Editing a nanobody against a putative quinol monooxygenase

The target is a putative quinol monooxygenase from Alphaproteobacteria, and the chain shown may be one domain of it. All structures and outcomes here are computed, not measured, so real binding may differ.

Target sequence: MTQRDQLTAAEIRLIAIVQAKPGHEEAVADILKGAVELSRNEEGCLEYSLHRDREAAGRFVFIECWANADALAAHEQTAHFLHLGELLPQHIDGAVDILKLQSLY

Starting nanobody: QVQLVESGGGLVQVGGSLRLSCVVSGSFDSIAKMGWYRQAPGKRREMVADIVSSIFTSYAGSVKGRFTISRDNAKKTSYLQMNNVKPEDTGVYYCRLTDDDDYWGQGTQVTVSS

The predicted pose of the binder on its target:
Amino acid sequence: MTQRDQLTAAEIRLIAIVQAKPGHEEAVADILKGAVELSRNEEGCLEYSLHRDREAAGRFVFIECWANADALAAHEQTAHFLHLGELLPQHIDGAVDILKLQSLY
Amino acid sequence: QVQLVESGGGLVQVGGSLRLSCVVSGSFDSIAKMGWYRQAPGKRREMVADIVSSIFTSYAGSVKGRFTISRDNAKKTSYLQMNNVKPEDTGVYYCRLTDDDDYWGQGTQVTVSS
């Protein structure tokens, strides 16, 4: 293991999946885009990128990596994160799905 | 080991209110999914409400507008506020935590009477 691999032991890697209601795809895209730059600037944010499923235009995916659980918890208290909770419910189907990941290689 | 303990169940009159609590012992991630499920006699356990990351909530249609799920990560507690209860809300209420593993509480009885 490298020194970097040992420092990554506390990292939180996750995928967040957002499914837009039919006809709300562009509204969701705009809402989600609004959080990206601010999230990337947070202390402890190692990766934060927004993606759209190429075969399901209403499915959006965040790929995230946080330095540790405290960094993720702080992210969830930011104005830009809380703003997502205010805007998204009327435009999405169901809850946001989160996959917490373990790196295999 | 993570354990979940529900409390707050009991007898409540139609139209009344009741607040259920679920205390989690052990550690869980702030992104863990917490939920409330219920089971009436002779029926399958059904989802009532879910909450992810303290702000993303989802409700069964039959309780939307009447029930509110919330969580307090500092207290490791999930809450289900039940308002304007109906006889159909009678059942055993279970809290659920989905993190690395899937955990259930023992259940708390809610009985709605007229």
């Amino acid at each position: 293991m490298t020194q970097r691999d040992q420092l990554t032991a506390a990292e939180i890697r996750l995928i967040a999946i957002v499914q837009a209601k039919p006809g709300h795809e562009e509204a969701v895209a705009d809402i989600l885009k609004g959080a990206v730059e601010l999230s990337r600037n947070e202390e402890g944010c190692l990766e934060y990128s927004l993606h759209r499923d190429r075969e399901a235009a209403g499915r959006f995916v965040f790929i995230e990596c946080w330095a540790n659980a405290d960094a993720l918890a702080a992210h969830e208290q930011t104005a830009h994160f809380l703003h997502l909770g205010e805007l998204l419910p009327q435009h999405i189907d169901g809850a946001v799905d989160i996959l917490k990941l373990q790196s295999l290689y | 080991q993570v354990q979940l303990v529900e409390s707050g169940g009991g007898l409540v009159q139609v139209g009344g209110s009741l607040r259920l609590s679920c205390v989690v012992s052990g550690s869980f991630d702030s992104i863990a999914k917490m939920g409330w499920y219920r089971q009436a006699p002779g029926k399958r356990r059904e989802m009532v409400a879910d909450i992810v990351s303290s702000i993303f909530t989802s409700y069964a249609g039959s309780v939307k507008g009447r029930f509110t799920i919330s969580r307090d990560n500092a207290k490791k507690t999930s809450y289900l506020q039940m308002n304007n209860v109906k006889p159909e809300d009678t059942g055993v209420y279970y809290c659920r935590l989905t993190d690395d593993d899937d955990y259930w509480g023992q259940g708390t009885q809610v009985t709605v009477s007229s």

Numbering runs sequentially along each chain rather than following an antibody scheme. Edits always refer to the binder.

The starting design lies across helices and strands of the target. In the binder's CDR1, D29 forms a salt bridge with target K100, S30 hydrogen-bonds to E76, and I31 rests against L72, I98 and K100. In CDR2, V52 touches target I98, S53 hydrogen-bonds to E76, I55 meets F81, L82 and G85, F56 meets F81 and V96, and S58 touches A95. From CDR3, D99 and D100 also pair with target K100.

Trial 1. The predicted verdict on D to W at position 29 is unchanged binding. The CDR1 residue trades its salt bridge with target K100 for packing against I12 and K100. Binder D100 also loses its bridge to K100, while D99 gains a backbone hydrogen bond there. Gains and losses may cancel, and the starting design stays.

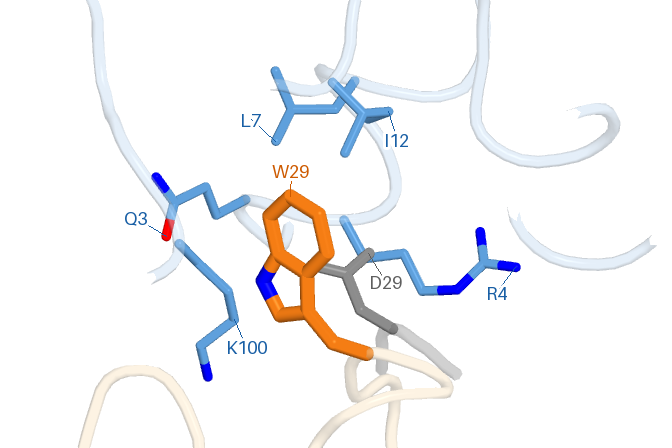
D to W at position 29 near target I12 and K100, with the old side chain gray, the new one orange and target residues blue. The close-ups each come from a single predicted structure, whose polar contacts are dashed; a bond that most other predictions lack is treated as absent in the text.

Trial 2. Changing F to Q at position 56 is predicted to make the nanobody bind worse. The original CDR2 ring lies against target F81 and V96, whereas the variant has no reliable pose. A polar amide probably suits these greasy neighbors poorly.

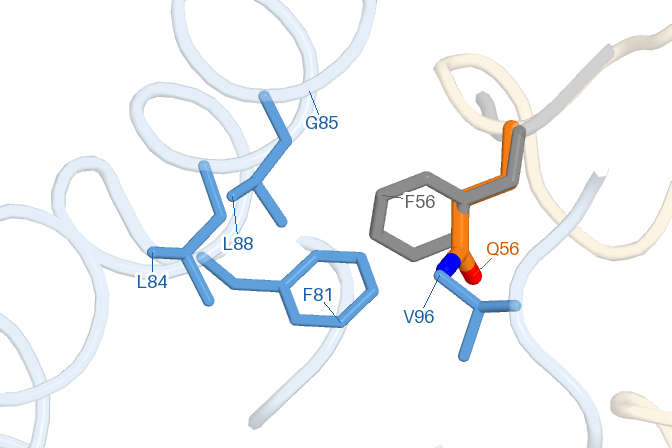
F to Q at position 56, overlaid on the earlier pose, with target F81, L88 and V96.

Trial 3. F to W at position 56 against the best design so far is a predicted tie. Tryptophan leaves target F81, keeps V96 and reaches L84, G85 and L88, while binder I55 loses L82. A larger aromatic seems to fit without adding anything overall, so F56 stays.

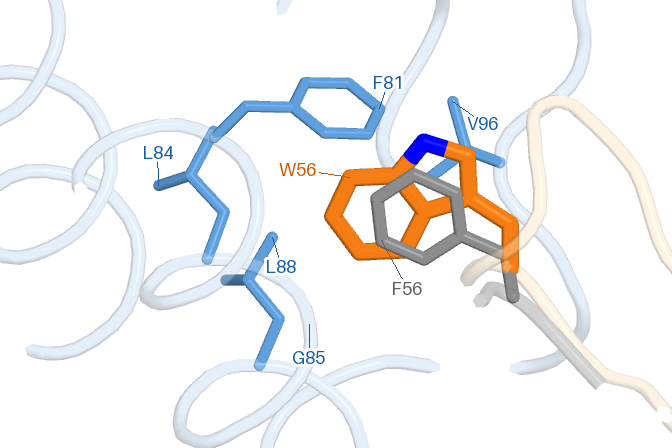
F to W at position 56 among target L84, G85, L88 and V96.

Trial 4. For F to H at position 56, the computed verdict is reduced binding. No dependable placement emerges to replace the packing on target F81 and V96. Histidine is aromatic but smaller and more polar, which suggests that a ring alone is not enough.

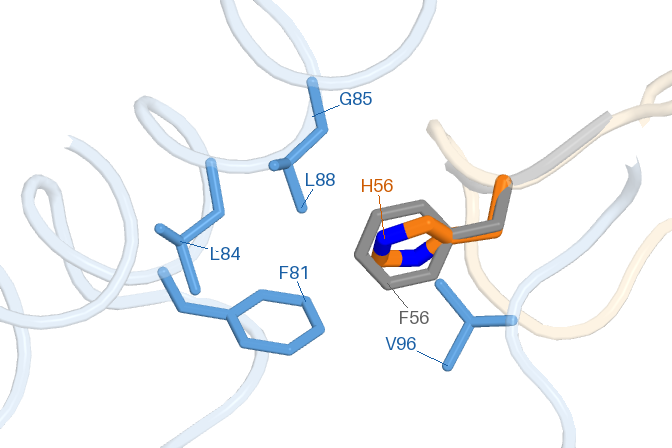
F to H at position 56, overlaid on the earlier pose, beside target F81 and V96.

Trial 5. With F to I at position 56, the nanobody is expected to bind worse. Its pose is again uncertain. Isoleucine is hydrophobic, but its short, branched shape may not cover target F81 and V96 as a flat ring does.

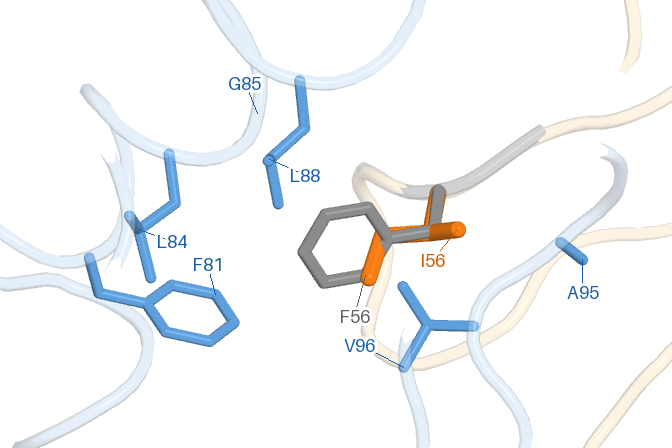
F to I at position 56, overlaid on the earlier pose, near target F81, A95 and V96.

Trial 6. Setting F to Y at position 56 against the best design so far, the predicted advantage goes to the existing design. The variant cannot be placed with confidence. Tyrosine adds only a hydroxyl, so the nonpolar patch around target F81 and V96 may resist a polar tip.

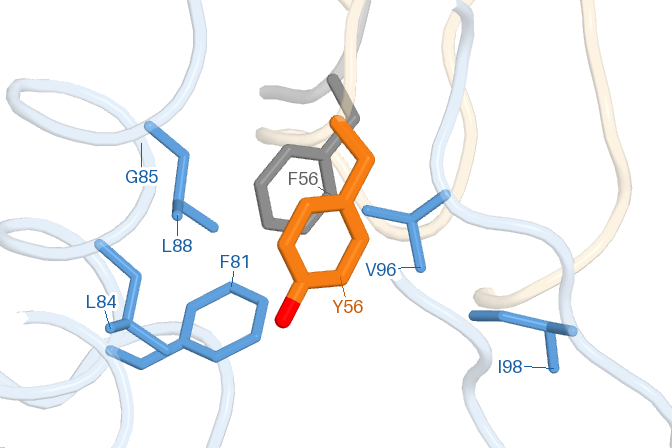
F to Y at position 56 with target F81, L88, V96 and I98.

Trial 7. The modelled verdict on D to L at position 29 together with S to R at position 53 is improved binding. L29 gives up target K100 and settles against I12. Where S53 hydrogen-bonded to E76, R53 forms salt bridges with target E64 and E76 and lies against F81 and I98. Binder S30 gains A73, I55 gains L84, and F56 shifts from F81 toward I92. Arginine's long stem and positive tip plausibly suit this partly greasy, partly acidic site, though neither edit is tested alone. Both are carried forward.

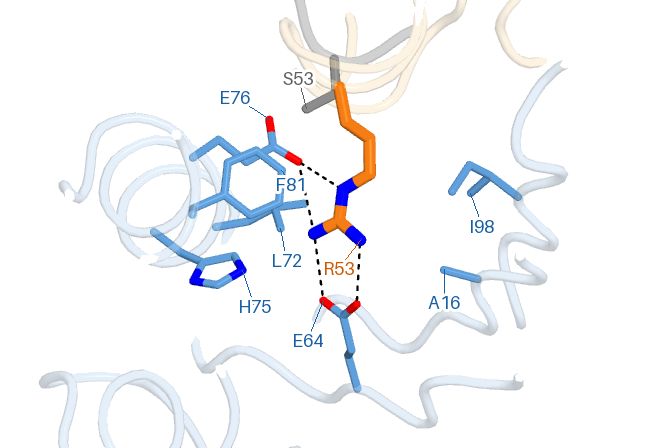
S to R at position 53 among target E64, E76, F81 and I98.

Trial 8. Combining F to R at position 56 with D to G at position 99 is predicted to make the nanobody bind far worse. No trustworthy pose remains. Previously, F56 lay on target L88, I92 and V96, and D99 held K100 through a salt bridge and a backbone hydrogen bond. Placing a charge among nonpolar residues and removing an ion pair could both contribute.

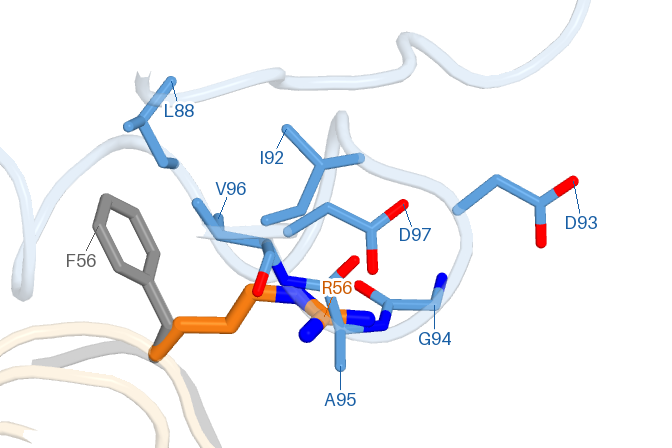
F to R at position 56, overlaid on the earlier pose, near target L88, I92 and V96.

Trial 9. F to L at position 56 versus the best design so far gives the existing design the computed advantage. Leucine keeps target V96 but loses L88 and I92, apparently too small to span the patch.

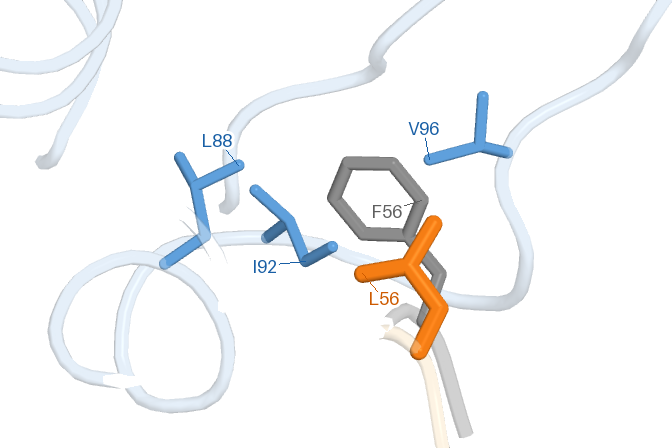
F to L at position 56 beside target L88, I92 and V96.

Trial 10. The verdict on I to Y at position 55 is no change in predicted binding. Tyrosine retains target F81, L84 and G85 and extends to L88 and P89. Binder V52 gains V96, while F56 swaps L88 for I98. The ring may partly be taking over surface its neighbor already covered, and I55 stays.

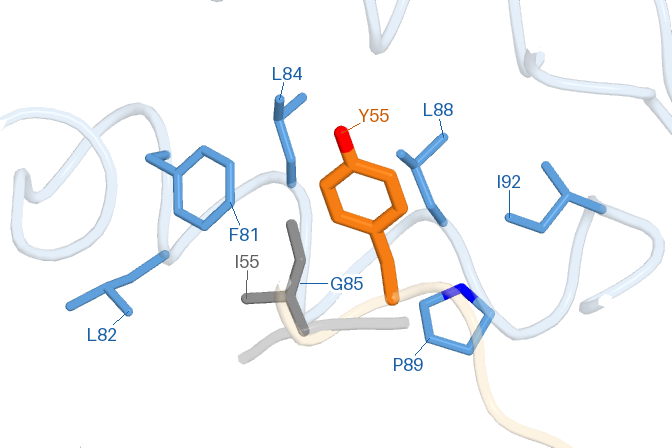
I to Y at position 55 along target F81, L84, G85, L88 and P89.

Trial 11. Making S to T at position 30, S to G at position 58 and D to E at position 99 leaves the nanobody expected to bind about the same. T30 preserves the contact with target A73 and the hydrogen bond to E76. Position 58 loses only a faint brush with G94 and A95. E99 keeps the salt bridge to K100, though not the backbone hydrogen bond. The main chemistry survives, and none of these edits is kept.

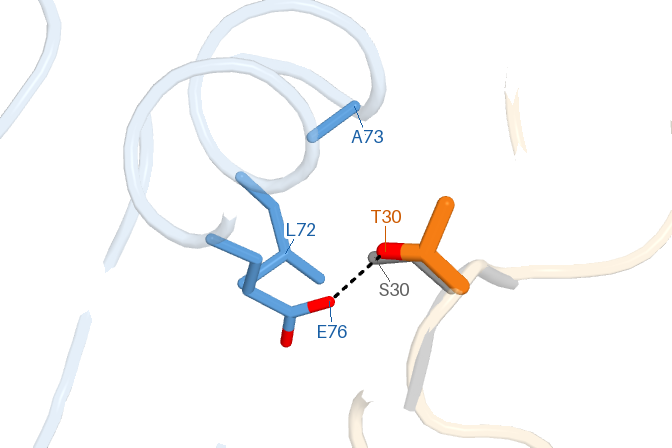
S to T at position 30 near target L72, A73 and E76.

Trial 12. When S to H at position 30, F to V at position 56 and D to E at position 99 face the best design so far, the existing design has a large predicted advantage. The variant finds no convincing pose. Since E99 was tolerated in trial 11, suspicion falls on the small valine and on histidine displacing the hydroxyl that bonds to target E76, but their effects cannot be separated.

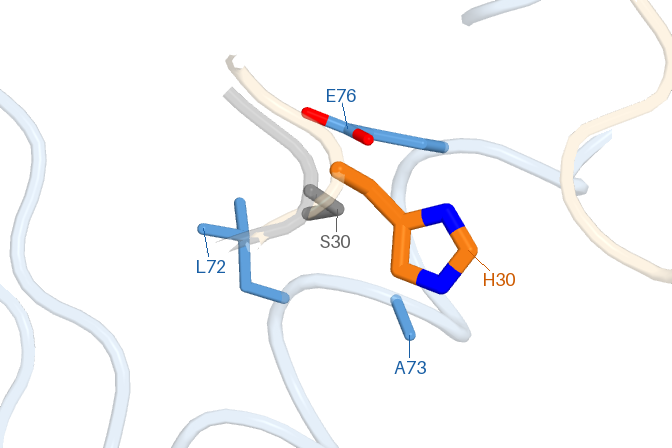
S to H at position 30 beside target L72, A73 and E76.

Trial 13. For S to D at position 27, F to Y at position 28 and I to L at position 31, the predicted verdict is improved binding. Positions 27 and 28 make no lasting target contact before or after, and L31 touches target L14, L72, I98 and K100 just as isoleucine did. Binder framework residue N73 gains target Q77, while V52 loses I98. These contacts do not explain the gain. All three CDR1 edits are carried forward.

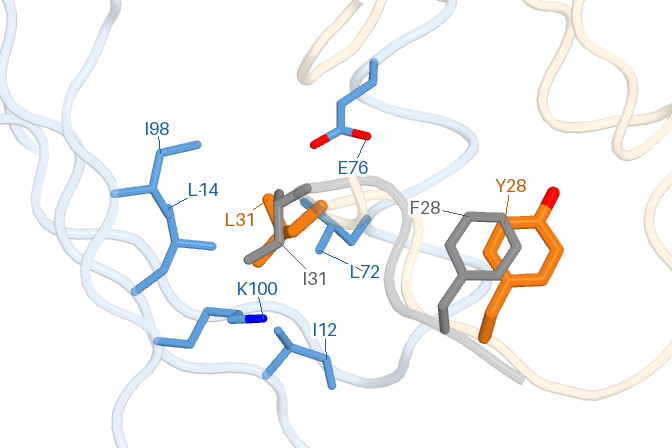
I to L at position 31 and F to Y at position 28, with target L14, L72, I98 and K100.

Trial 14. Changing S to T at position 54 is predicted to make the nanobody bind better. Serine hydrogen-bonded to target Q77, whereas threonine bonds to the backbone of E76 and nestles against that residue. Its extra methyl group may add packing and help orient the hydroxyl. This gain belongs to a single edit, and T54 is kept.

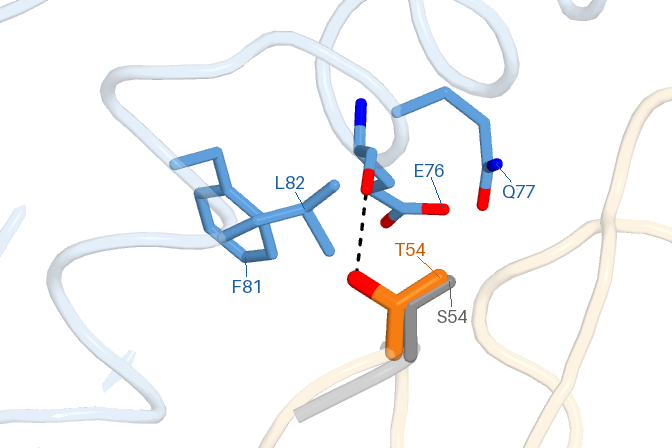
S to T at position 54 near target E76 and Q77.

Trial 15. F to L at position 56, set against the updated best design so far, leaves the modelled advantage with the existing design. Leucine keeps target V96 and exchanges I92 for I98, which binder L31 loses. As in trial 9, it seems unable to match the ring's reach toward I92.

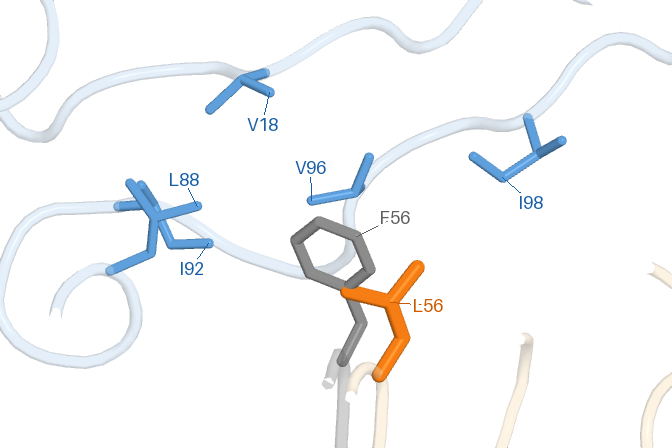
F to L at position 56 among target I92, V96 and I98.

Trial 16. The computed verdict on S to N at position 30, R to N at position 53 and F to L at position 56 is greatly reduced binding. The pose becomes unreliable. Leucine already carries a penalty, and neutral N53 cannot reproduce the salt bridges to target E64 and E76. N30 may also disturb the hydrogen bond to E76.

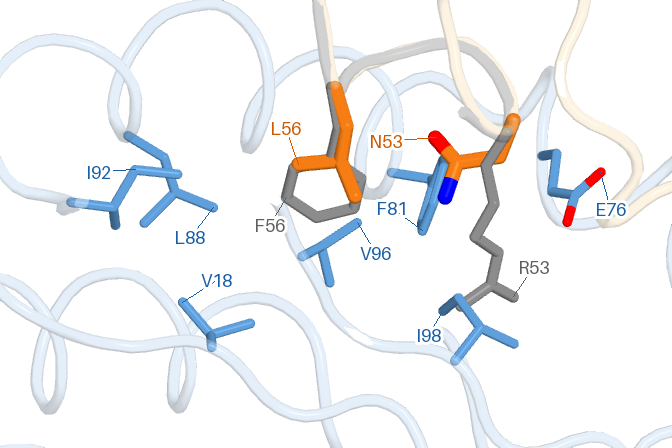
R to N at position 53 and F to L at position 56, overlaid on the earlier pose, with target E76, F81, I92 and V96.

Trial 17. With S to I at position 30 and D to S at position 100, the nanobody is expected to bind worse. I30 touches target L72 and A73 but loses the hydrogen bond to E76, and S100 drops a marginal contact with target K100. Binder D72 gains a hydrogen bond to Q77, yet L29 loses I12, L31 loses I98 and F56 loses I92. The missing hydroxyl at position 30 is a plausible cause, though it is not isolated.

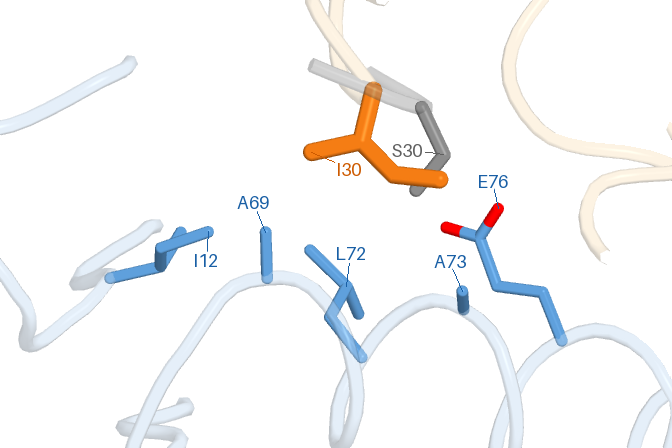
S to I at position 30 beside target L72, A73 and E76.

Trial 18. Comparing R to I at position 53, T to S at position 54 and F to L at position 56 with the best design so far gives the existing design a large predicted advantage. The variant has no credible pose. It removes the charge facing target E64 and E76, reverses the gain of trial 14 and shrinks the side chain facing I92 and V96, so each edit may contribute.

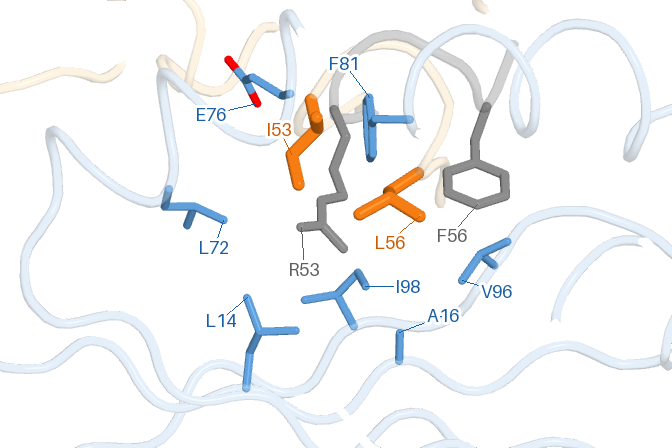
R to I at position 53 and F to L at position 56, with target E76, F81, V96 and I98.

The best design overall comes from trial 14 and carries D27, Y28, L29, L31, R53 and T54. It is predicted to bind far better than the start, with a confidently modelled interface.

Final nanobody: QVQLVESGGGLVQVGGSLRLSCVVSGDYLSLAKMGWYRQAPGKRREMVADIVRTIFTSYAGSVKGRFTISRDNAKKTSYLQMNNVKPEDTGVYYCRLTDDDDYWGQGTQVTVSS

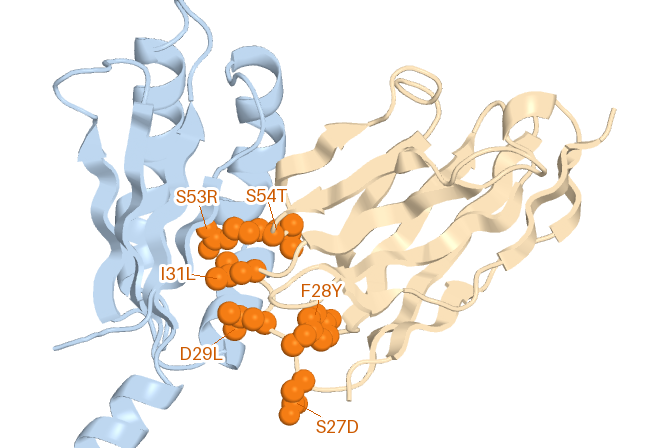
The final complex, with the target pale blue, the binder pale orange and side chains that differ from the start as orange spheres.

For this target, the predictions favor polar contacts around E76 with hydrophobic packing on either side. The binder supplies a long, positive R53 for target E64 and E76, a small hydroxyl side chain at position 30, and threonine at position 54. Its framework N73 adds hydrogen bonds to target E76 and the A73 backbone, and an acid at position 99 pairs with target K100.

For packing, the predictions favor a large, mostly nonpolar aromatic at binder position 56, either phenylalanine, which ends up on target I92 and V96, or tryptophan as tested in the starting design. Isoleucine or tyrosine at position 55 covers the helix around target F81 and G85, while binder L29 meets I12, L31 meets L14, L72 and I98, and V52 meets V96. The clearest thing to avoid is a smaller or more polar residue at position 56. Removing R53 or the hydroxyl at position 30 also looks unfavorable, though that evidence comes only from combined edits.